# Exploring a minibinder for an Odoribacter DUF5625 protein

The target is a DUF5625 domain-containing protein from Odoribacter.

Target sequence: MLTVAIGFLLLNCTDMKEGFLMTENARFYPDSLIISAYTDIPEEPMDSDFPYQSNQISGVDGTAPVRYTVVAVHSDNGFDKGLEYVSATRDGRIEIMRKHKMPAGNYSVDLRIYTEDHSVVIPECFKITAREETIE

Starting minibinder: SEKEKLVRLLIGQAFFRWEQEVRREGEFLSYKELKAVFDVITEFLEENKDLVSEKNAEKVIELAADLGKERLREYREERRREAAQ

Computed backbone of the complex, before any changes:
């Protein structure tokens, strides 16, 4: 019986990183959006759920699947629940729920990009300006 | 239906396209202006739903967003006339 030969085959297993992730030139074009700020005043509904979206991020290449997650939303107005409304799509767009509750202010987004064996966070890679709408 | 879902999606996309183009020009928008434009885009796509397909979706979005720009100019002209009375 060749039990010793099986043992040698198992000794050659090494744990290697597989694939790659290249993000040196990762950038949105444009890298900002202006959205309607949340207000408490009830309005006639616009019957749309289509979110605010960025273009697809440029400059990302990696072993499929390449994944995206928003890890932080910073604000200049003290609002701290931005992660409830801002997310990333499978194809690397920043997305804001149409019916969000983000008050007027300036926001910035930190995006995590990752594959099976590689990960990077790109801080403040996308800016959101929420503007208060008047009635008239 | 599949056609109705496509039309609803394109209404939202066209409205968002229009929003982005106008706000890049630095303009502030009112809720009533937003609603007026949303309504014209909706009407355009609903009235022409039989002509809409996945093949022409991008062109339809572009045309609808252009109608939105025209509607905004018309709305603002009407408001100026009303304010002058």
């Amino acid at each position: 019986m060749l039990t010793v030969a099986i043992g040698f085959l198992l000794l050659n297993c090494t744990d290697m990183k597989e694939g790659f992730l290249m993000t040196e030139n990762a950038r949105f074009y444009p890298d900002s959006l202006i959205i309607s700020a949340y207000t408490d005043i009830p309005e006639e509904p616009m019957d749309s759920d289509f979110p605010y979206q960025s273009n697809q991020i440029s400059g990302v290449d990696g072993t499929a699947p390449v994944r995206y997650t928003v890890v932080a939303v910073h604000s200049d107005n003290g609002f701290d629940k931005g992660l409830e409304y801002v997310s990333a799509t499978r194809d690397g767009r920043i997305e804001i729920m149409r019916k969000h509750k983000m008050p007027a202010g300036n926001y910035s987004v930190d995006l995590r990009i990752y594959t099976e064996d590689h990960s990077v966070v790109i801080p403040e890679c996308f800016k959101i300006t929420a503007r208060e709408e008047t009635i008239e | 239906s599949e056609k109705e879902k496509l039309v609803r999606l394109l209404i939202g996309q066209a409205f968002f396209r229009w929003e982005q183009e106008v706000r890049r020009e630095g303009e502030f928008l009112s809720y009533k202006e937003l609603k007026a434009v949303f309504d014209v885009i909706t009407e355009f796509l609903e009235e022409n739903k039989d002509l809409v397909s996945e093949k022409n979706a991008e062109k339809v979005i572009e045309l609808a967003a252009d109608l939105g720009k025209e509607r905004l100019r018309e709305y603002r002209e009407e408001r100026r006339r009303e304010a002058a009375q």

All structures and outcomes here are computed predictions, not measurements.

## R8K+F28R+L29I

Relative to the starting design, R8K+F28R+L29I strengthens the predicted association with the target. On the binder's first helix, K8 keeps the salt bridge that R8 makes with target D47. In the loop after that helix, R28 lies against target R131 as F28 does, despite their like charges, and I29, like L29, only grazes the target. Binder K35 gains a salt bridge to target E44, which may help, but no single replacement can take the credit. This mutant becomes the template, the best design so far and the base for further changes.

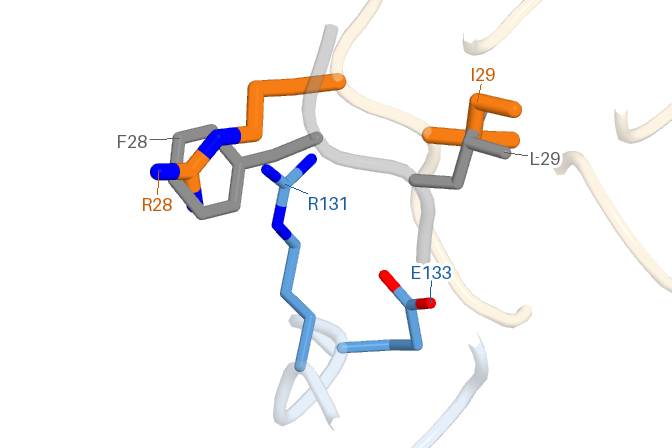
F28R and L29I near target R131 and E133, with old side chains in gray, new ones in orange and target residues in blue. Each close-up shows one of several predicted models, with close polar atoms joined by dashes; the text goes by what most predictions agree on, which may be fewer bonds.

## F16Q+R23Y+D39E

As a variant of the template, F16Q+R23Y+D39E is predicted to be a weaker binder. On helix 1, F16 rests against target F50, Y52 and Q53, whereas Q16 hydrogen-bonds to the Q53 backbone. Farther along, Y23 keeps R23's contacts with target I34 and S36, but its salt bridge to E133 becomes a hydrogen bond. Position 39, on helix 2, has no lasting contact either way. Binder L9 and Q13 also lose their hold on target F50, so there are several possible causes.

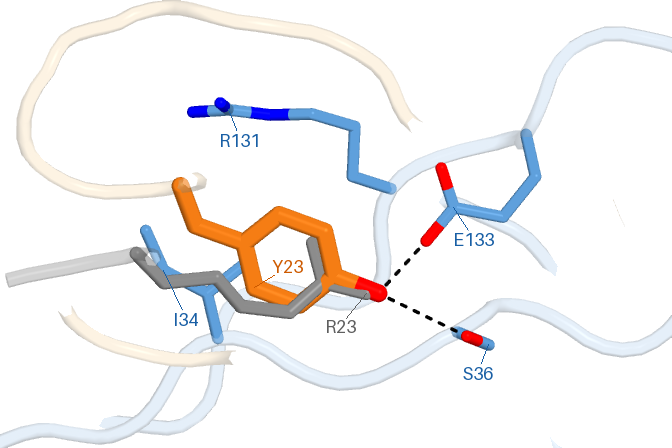
R23Y with target I34, S36, R131 and E133.

## R23Y

R23Y alone is a probable impairment. Tyrosine still packs against target I34 and hydrogen-bonds to E133, but it gives up arginine's salt bridge to E133 and hydrogen bond to S36. It also removes a positive charge near target R131, which is evidently not enough to compensate. This spot seems to favor a cationic hydrogen-bond donor.

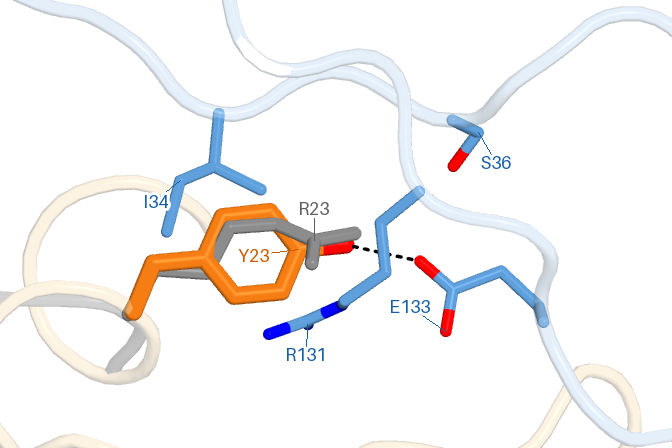
R23Y beside target I34, S36, R131 and E133.

## L34K

According to the model, L34K leaves binding essentially unaffected. On helix 2, leucine packs against target M46 and E133. Lysine keeps the M46 contact with its long hydrocarbon stem, while its amine hydrogen-bonds to target S36 and pairs with E133. Neighboring binder K35 loses its salt bridge to target E44, so gains and losses may cancel. The template stays as it is.

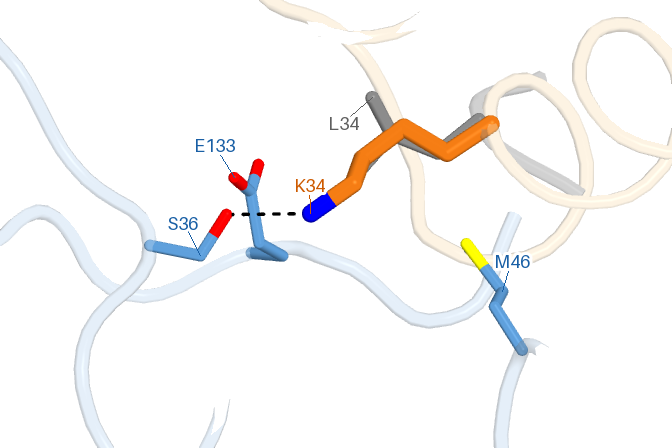
L34K with target S36, M46 and E133.

## K8L+Q20L+R23Q

The predicted effect of K8L+Q20L+R23Q on binding is severely detrimental. The mutant cannot be placed reliably on the target, so its contacts are unknown. In the template, K8 and R23 pair with target D47 and E133, and Q20 rests on target L33. Stripping positive charge from helix 1 is a plausible cause, though Q20L could contribute too.

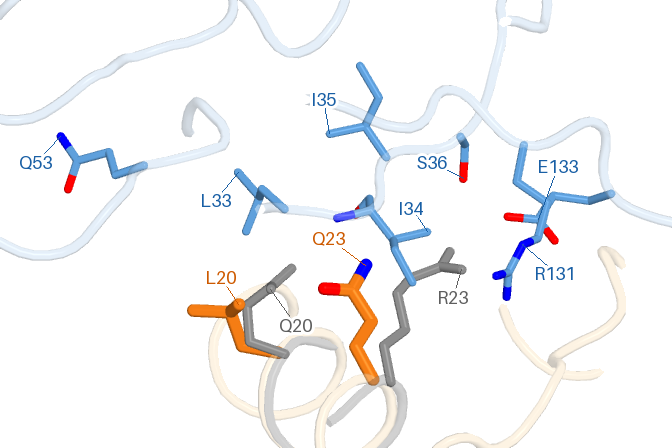
R23Q and Q20L, laid onto the template's pose, near target L33, I34, S36 and E133.

## R23Y+L34K+E82K

Relative to the template, R23Y+L34K+E82K does not appreciably alter the predicted association. Y23 again touches target I34 and hydrogen-bonds to E133. This time K34 supplies the S36 hydrogen bond and E133 salt bridge that leave with the arginine. That suggests one cation can cover for another, although E82K, on helix 3 and without lasting target contact, is not separately tested. The mutant is not kept.

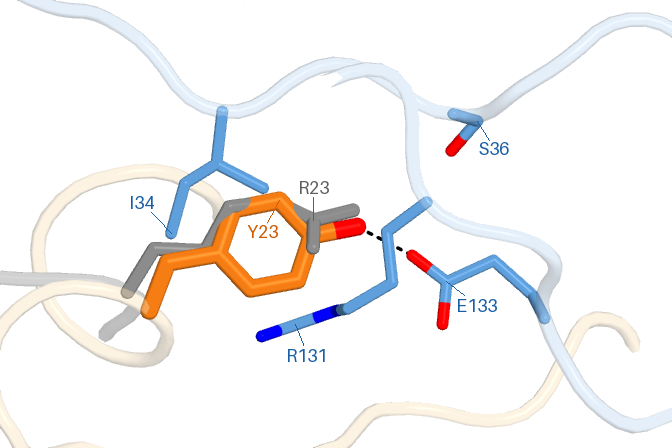
R23Y near target I34, S36, R131 and E133.

## L9M+R23M+Y31F

L9M+R23M+Y31F is expected to be a much weaker binder than the template. M9 only brushes target F50, where L9 packs against it. M23 keeps the I34 contact but none of arginine's polar bonds. At the start of helix 2, F31 lacks the hydroxyl of Y31 and loses both the hydrogen bond to the target's E44 backbone and the contact with M46. Salt bridges to target D47 and E136 also disappear. The combined loss of polar anchors probably explains the drop.

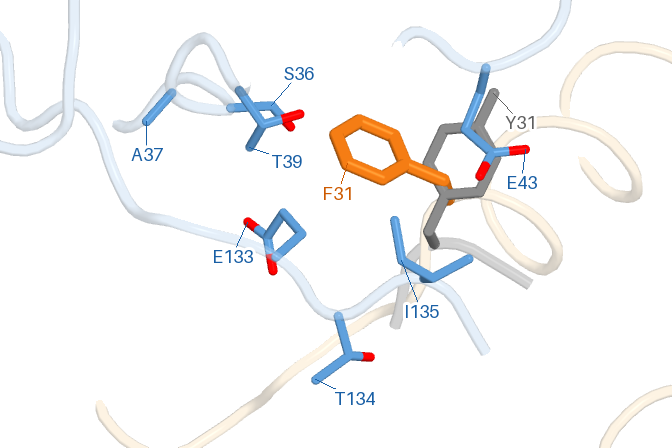
Y31F among target residues including E43, E133, T134 and I135.

## F38M

F38M is a probable impairment, and a large one. On helix 2, the phenylalanine ring covers target M46, D47 and S48. Methionine reaches M46 and S48 but not D47, and binder L34 loses M46 while K8 loses its salt bridge to D47. A broad, rigid ring may support this patch in a way that a flexible chain cannot.

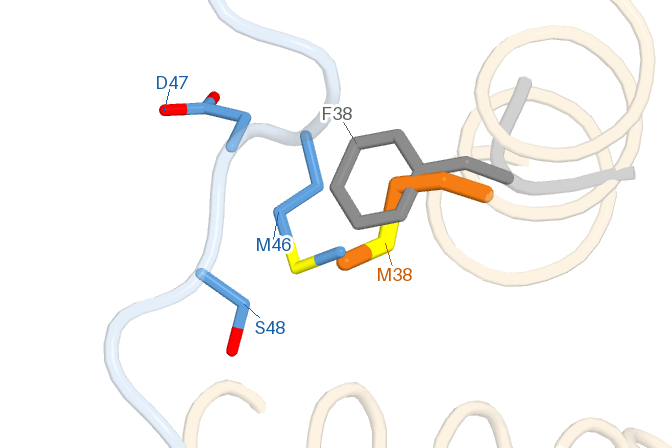
F38M with target M46, D47 and S48.

## F16Q+L34K+E82K

According to the model, F16Q+L34K+E82K increases binding. Q16 trades aromatic packing for a hydrogen bond to the target's Q53 backbone, K34 hydrogen-bonds to target S36, and K82 makes no lasting contact. Binder R23 gains a hydrogen bond to the target's I34 backbone and F15 meets R98, while K8's bridge to D47 and the packing of L9 and Q13 on F50 are lost.

L34K alone was neutral, so the gain presumably involves another replacement or the combination. The earlier loss with F16Q included R23Y, which is unfavorable by itself. This mutant is the new template.

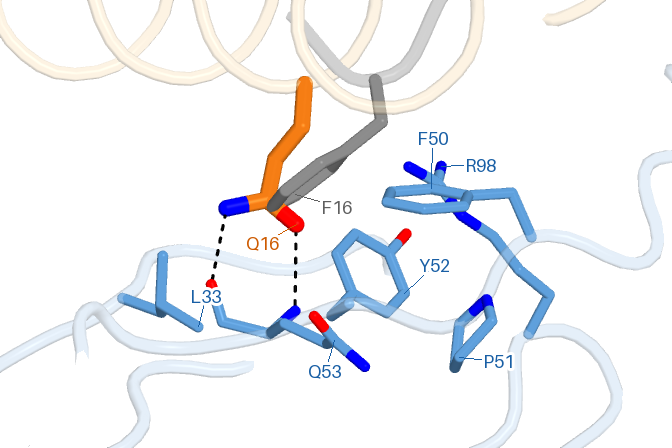
F16Q near target F50, Y52, Q53 and R98.

## L9V+I29V+F38L

The computed effect of L9V+I29V+F38L is detrimental. Each side chain gets smaller. V9 loses leucine's already faint contact with target F50. In the loop, V29 keeps its backbone bonding to target T134 but not to E133. L38 still touches target M46, as F38 does. Losing the ring would fit the F38M result, but its share of the damage is not isolated.

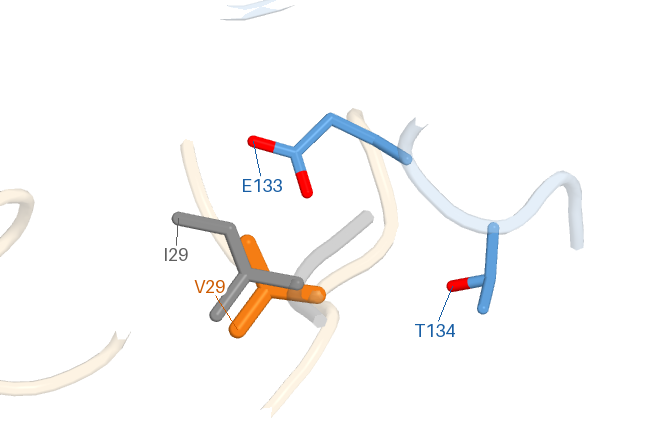
I29V beside target E133 and T134.

## E19Q+S30L+E33Q

Relative to the template, E19Q+S30L+E33Q greatly weakens the predicted association, and no dependable binding arrangement emerges. Q19 lacks the charge for helix 1's salt bridge to target R98. L30 lacks the hydroxyl with which the loop serine hydrogen-bonds to target E136. On helix 2, E33Q removes a negative charge near E136, which should be harmless in principle, so the other replacements are likelier causes.

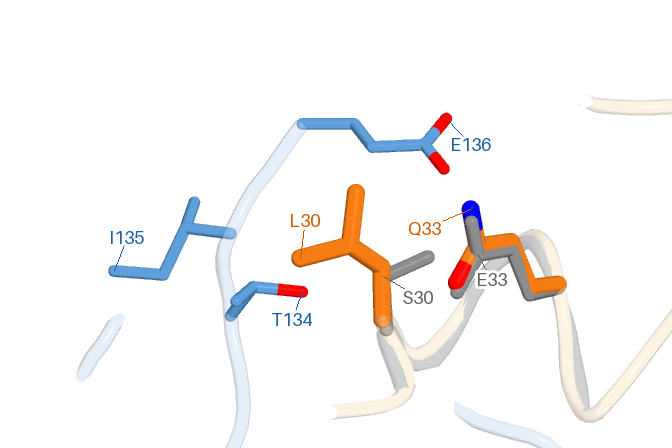
S30L and E33Q, laid onto the template's pose, near target T134, I135 and E136.

## W18F

As a variant of the template, W18F is predicted to be a stronger binder. Neither ring at this helix 1 position stays in contact with the target, so direct contacts do not explain the gain. Elsewhere, binder K8 now packs against target D49, I11 against F50 and Y31 against P42, while I29 loses its backbone bonds to T134. The smaller ring may let the helices settle differently. W18F is carried into the template.

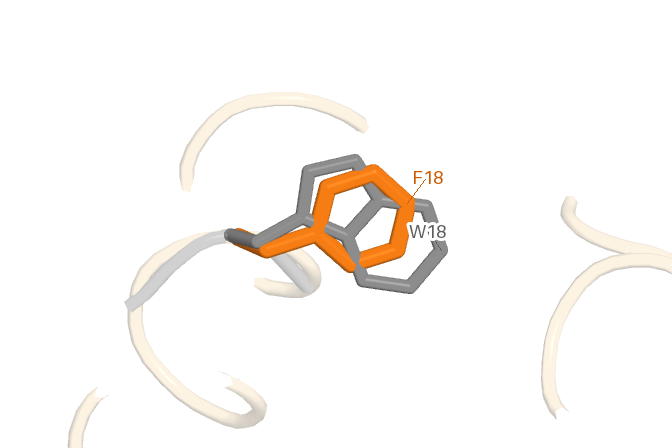
W18F, with no target residue close enough to be drawn.

## E19R

E19R is probably a severe impairment, leaving the model unable to position the binder with confidence. In the template, E19 forms a salt bridge with target R98, and arginine would turn that attraction into repulsion. Together with the large loss in the mutant containing E19Q, this suggests that the negative charge itself matters.

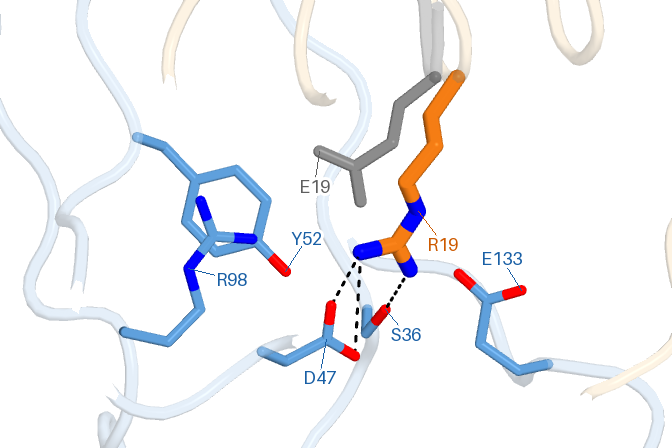
E19R with target R98 and nearby S36, D47, Y52 and E133.

## R24Y+E33A+Y75R

According to the model, R24Y+E33A+Y75R decreases binding. On helix 1, Y24 keeps arginine's hydrogen bond to the target's S32 backbone and adds packing on I34. A33 removes the like charge near target E136. On helix 3, R75 replaces tyrosine's hydrogen bond and packing on E136 with a salt bridge. These exchanges look reasonable, and the contacts offer no clear explanation beyond the lost tyrosine packing.

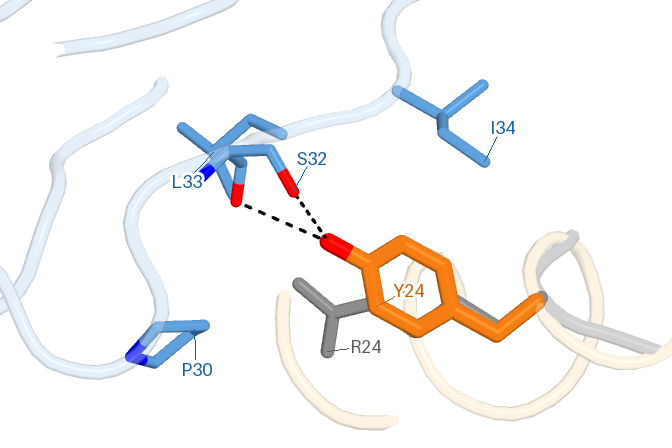
R24Y with target P30, S32, L33 and I34.

## R79K

The predicted effect of R79K is neutral. From helix 3, lysine packs against target E136 and forms a salt bridge with it, just as arginine does. Either long, positive side chain appears to serve, and the template keeps R79.

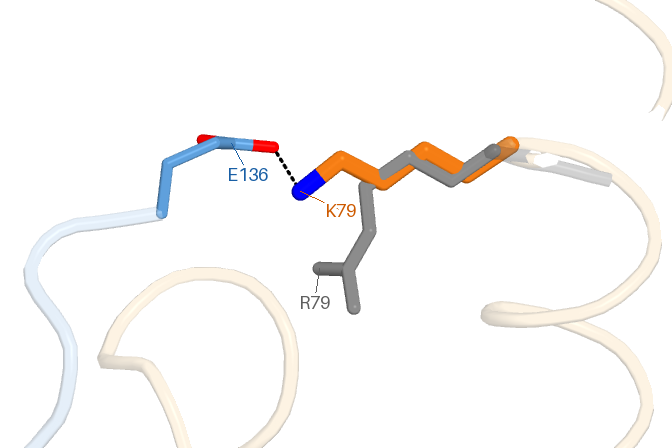
R79K beside target E136.

## Q16N+E33H+Y75I

Relative to the template, Q16N+E33H+Y75I sharply weakens the modelled association. The shorter N16 gives up glutamine's contacts with target Y52 and the Q53 backbone, engaging F50, the P51 backbone and R98 instead. H33 hardly reaches target E136, and I75 loses tyrosine's contacts with it altogether. Binder K8 also lets go of target D49 and F50. The damage may come from both ends of the interface.

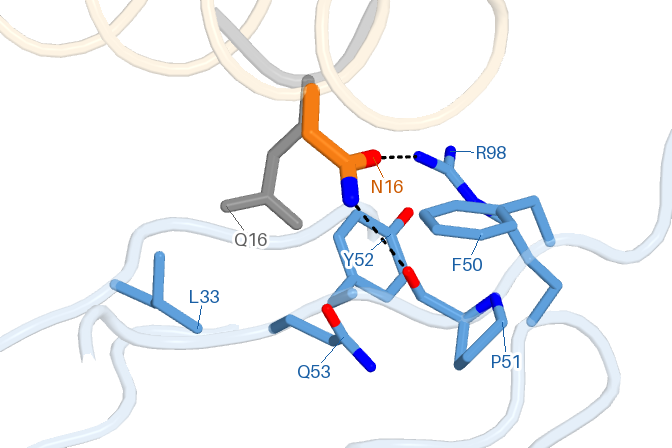
Q16N near target F50, P51, Y52, Q53 and R98.

## The final design

The best design overall is the W18F mutant, which carries R8K+F16Q+W18F+F28R+L29I+L34K+E82K. It is predicted to bind far better than the start, with a confidently modelled interface.

Final minibinder: SEKEKLVKLLIGQAFQRFEQEVRREGERISYKEKKAVFDVITEFLEENKDLVSEKNAEKVIELAADLGKERLREYREERRRKAAQ

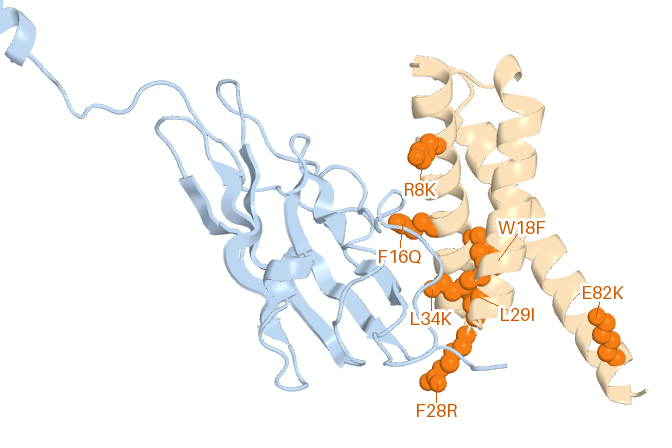
The final complex, with the target in pale blue, the binder in pale orange and side chains that differ from the start as orange spheres.

## What this target wants

The predictions favor well-placed charges along helix 1: an acid at binder position 19 for target R98, and arginine at 23 for target I34, S36 and E133. Lysine at 34 also reaches S36 and may partly cover for R23. In the final model, binder K8 pairs with target D49, and Q16 meets Y52 and the Q53 backbone.

Target M46 and F50 take hydrophobic contacts from binder I11, F15 and F38. The ring at 38 is preferred, as both mutants without it fare worse. Just off the interface, phenylalanine is favored over tryptophan at 18.

Around target T134 and E136, the favored design uses the binder's loop backbone, hydroxyls at 30 and 75, and a long cation at 79, where arginine and lysine perform alike. Support for S30, Y75 and the nearby Y31 is less direct, since they change only alongside other residues.

The predictions argue against reversing the charge at 19, removing R23 without another cation nearby, putting methionine at 38, and trading several polar anchors for greasy side chains at once.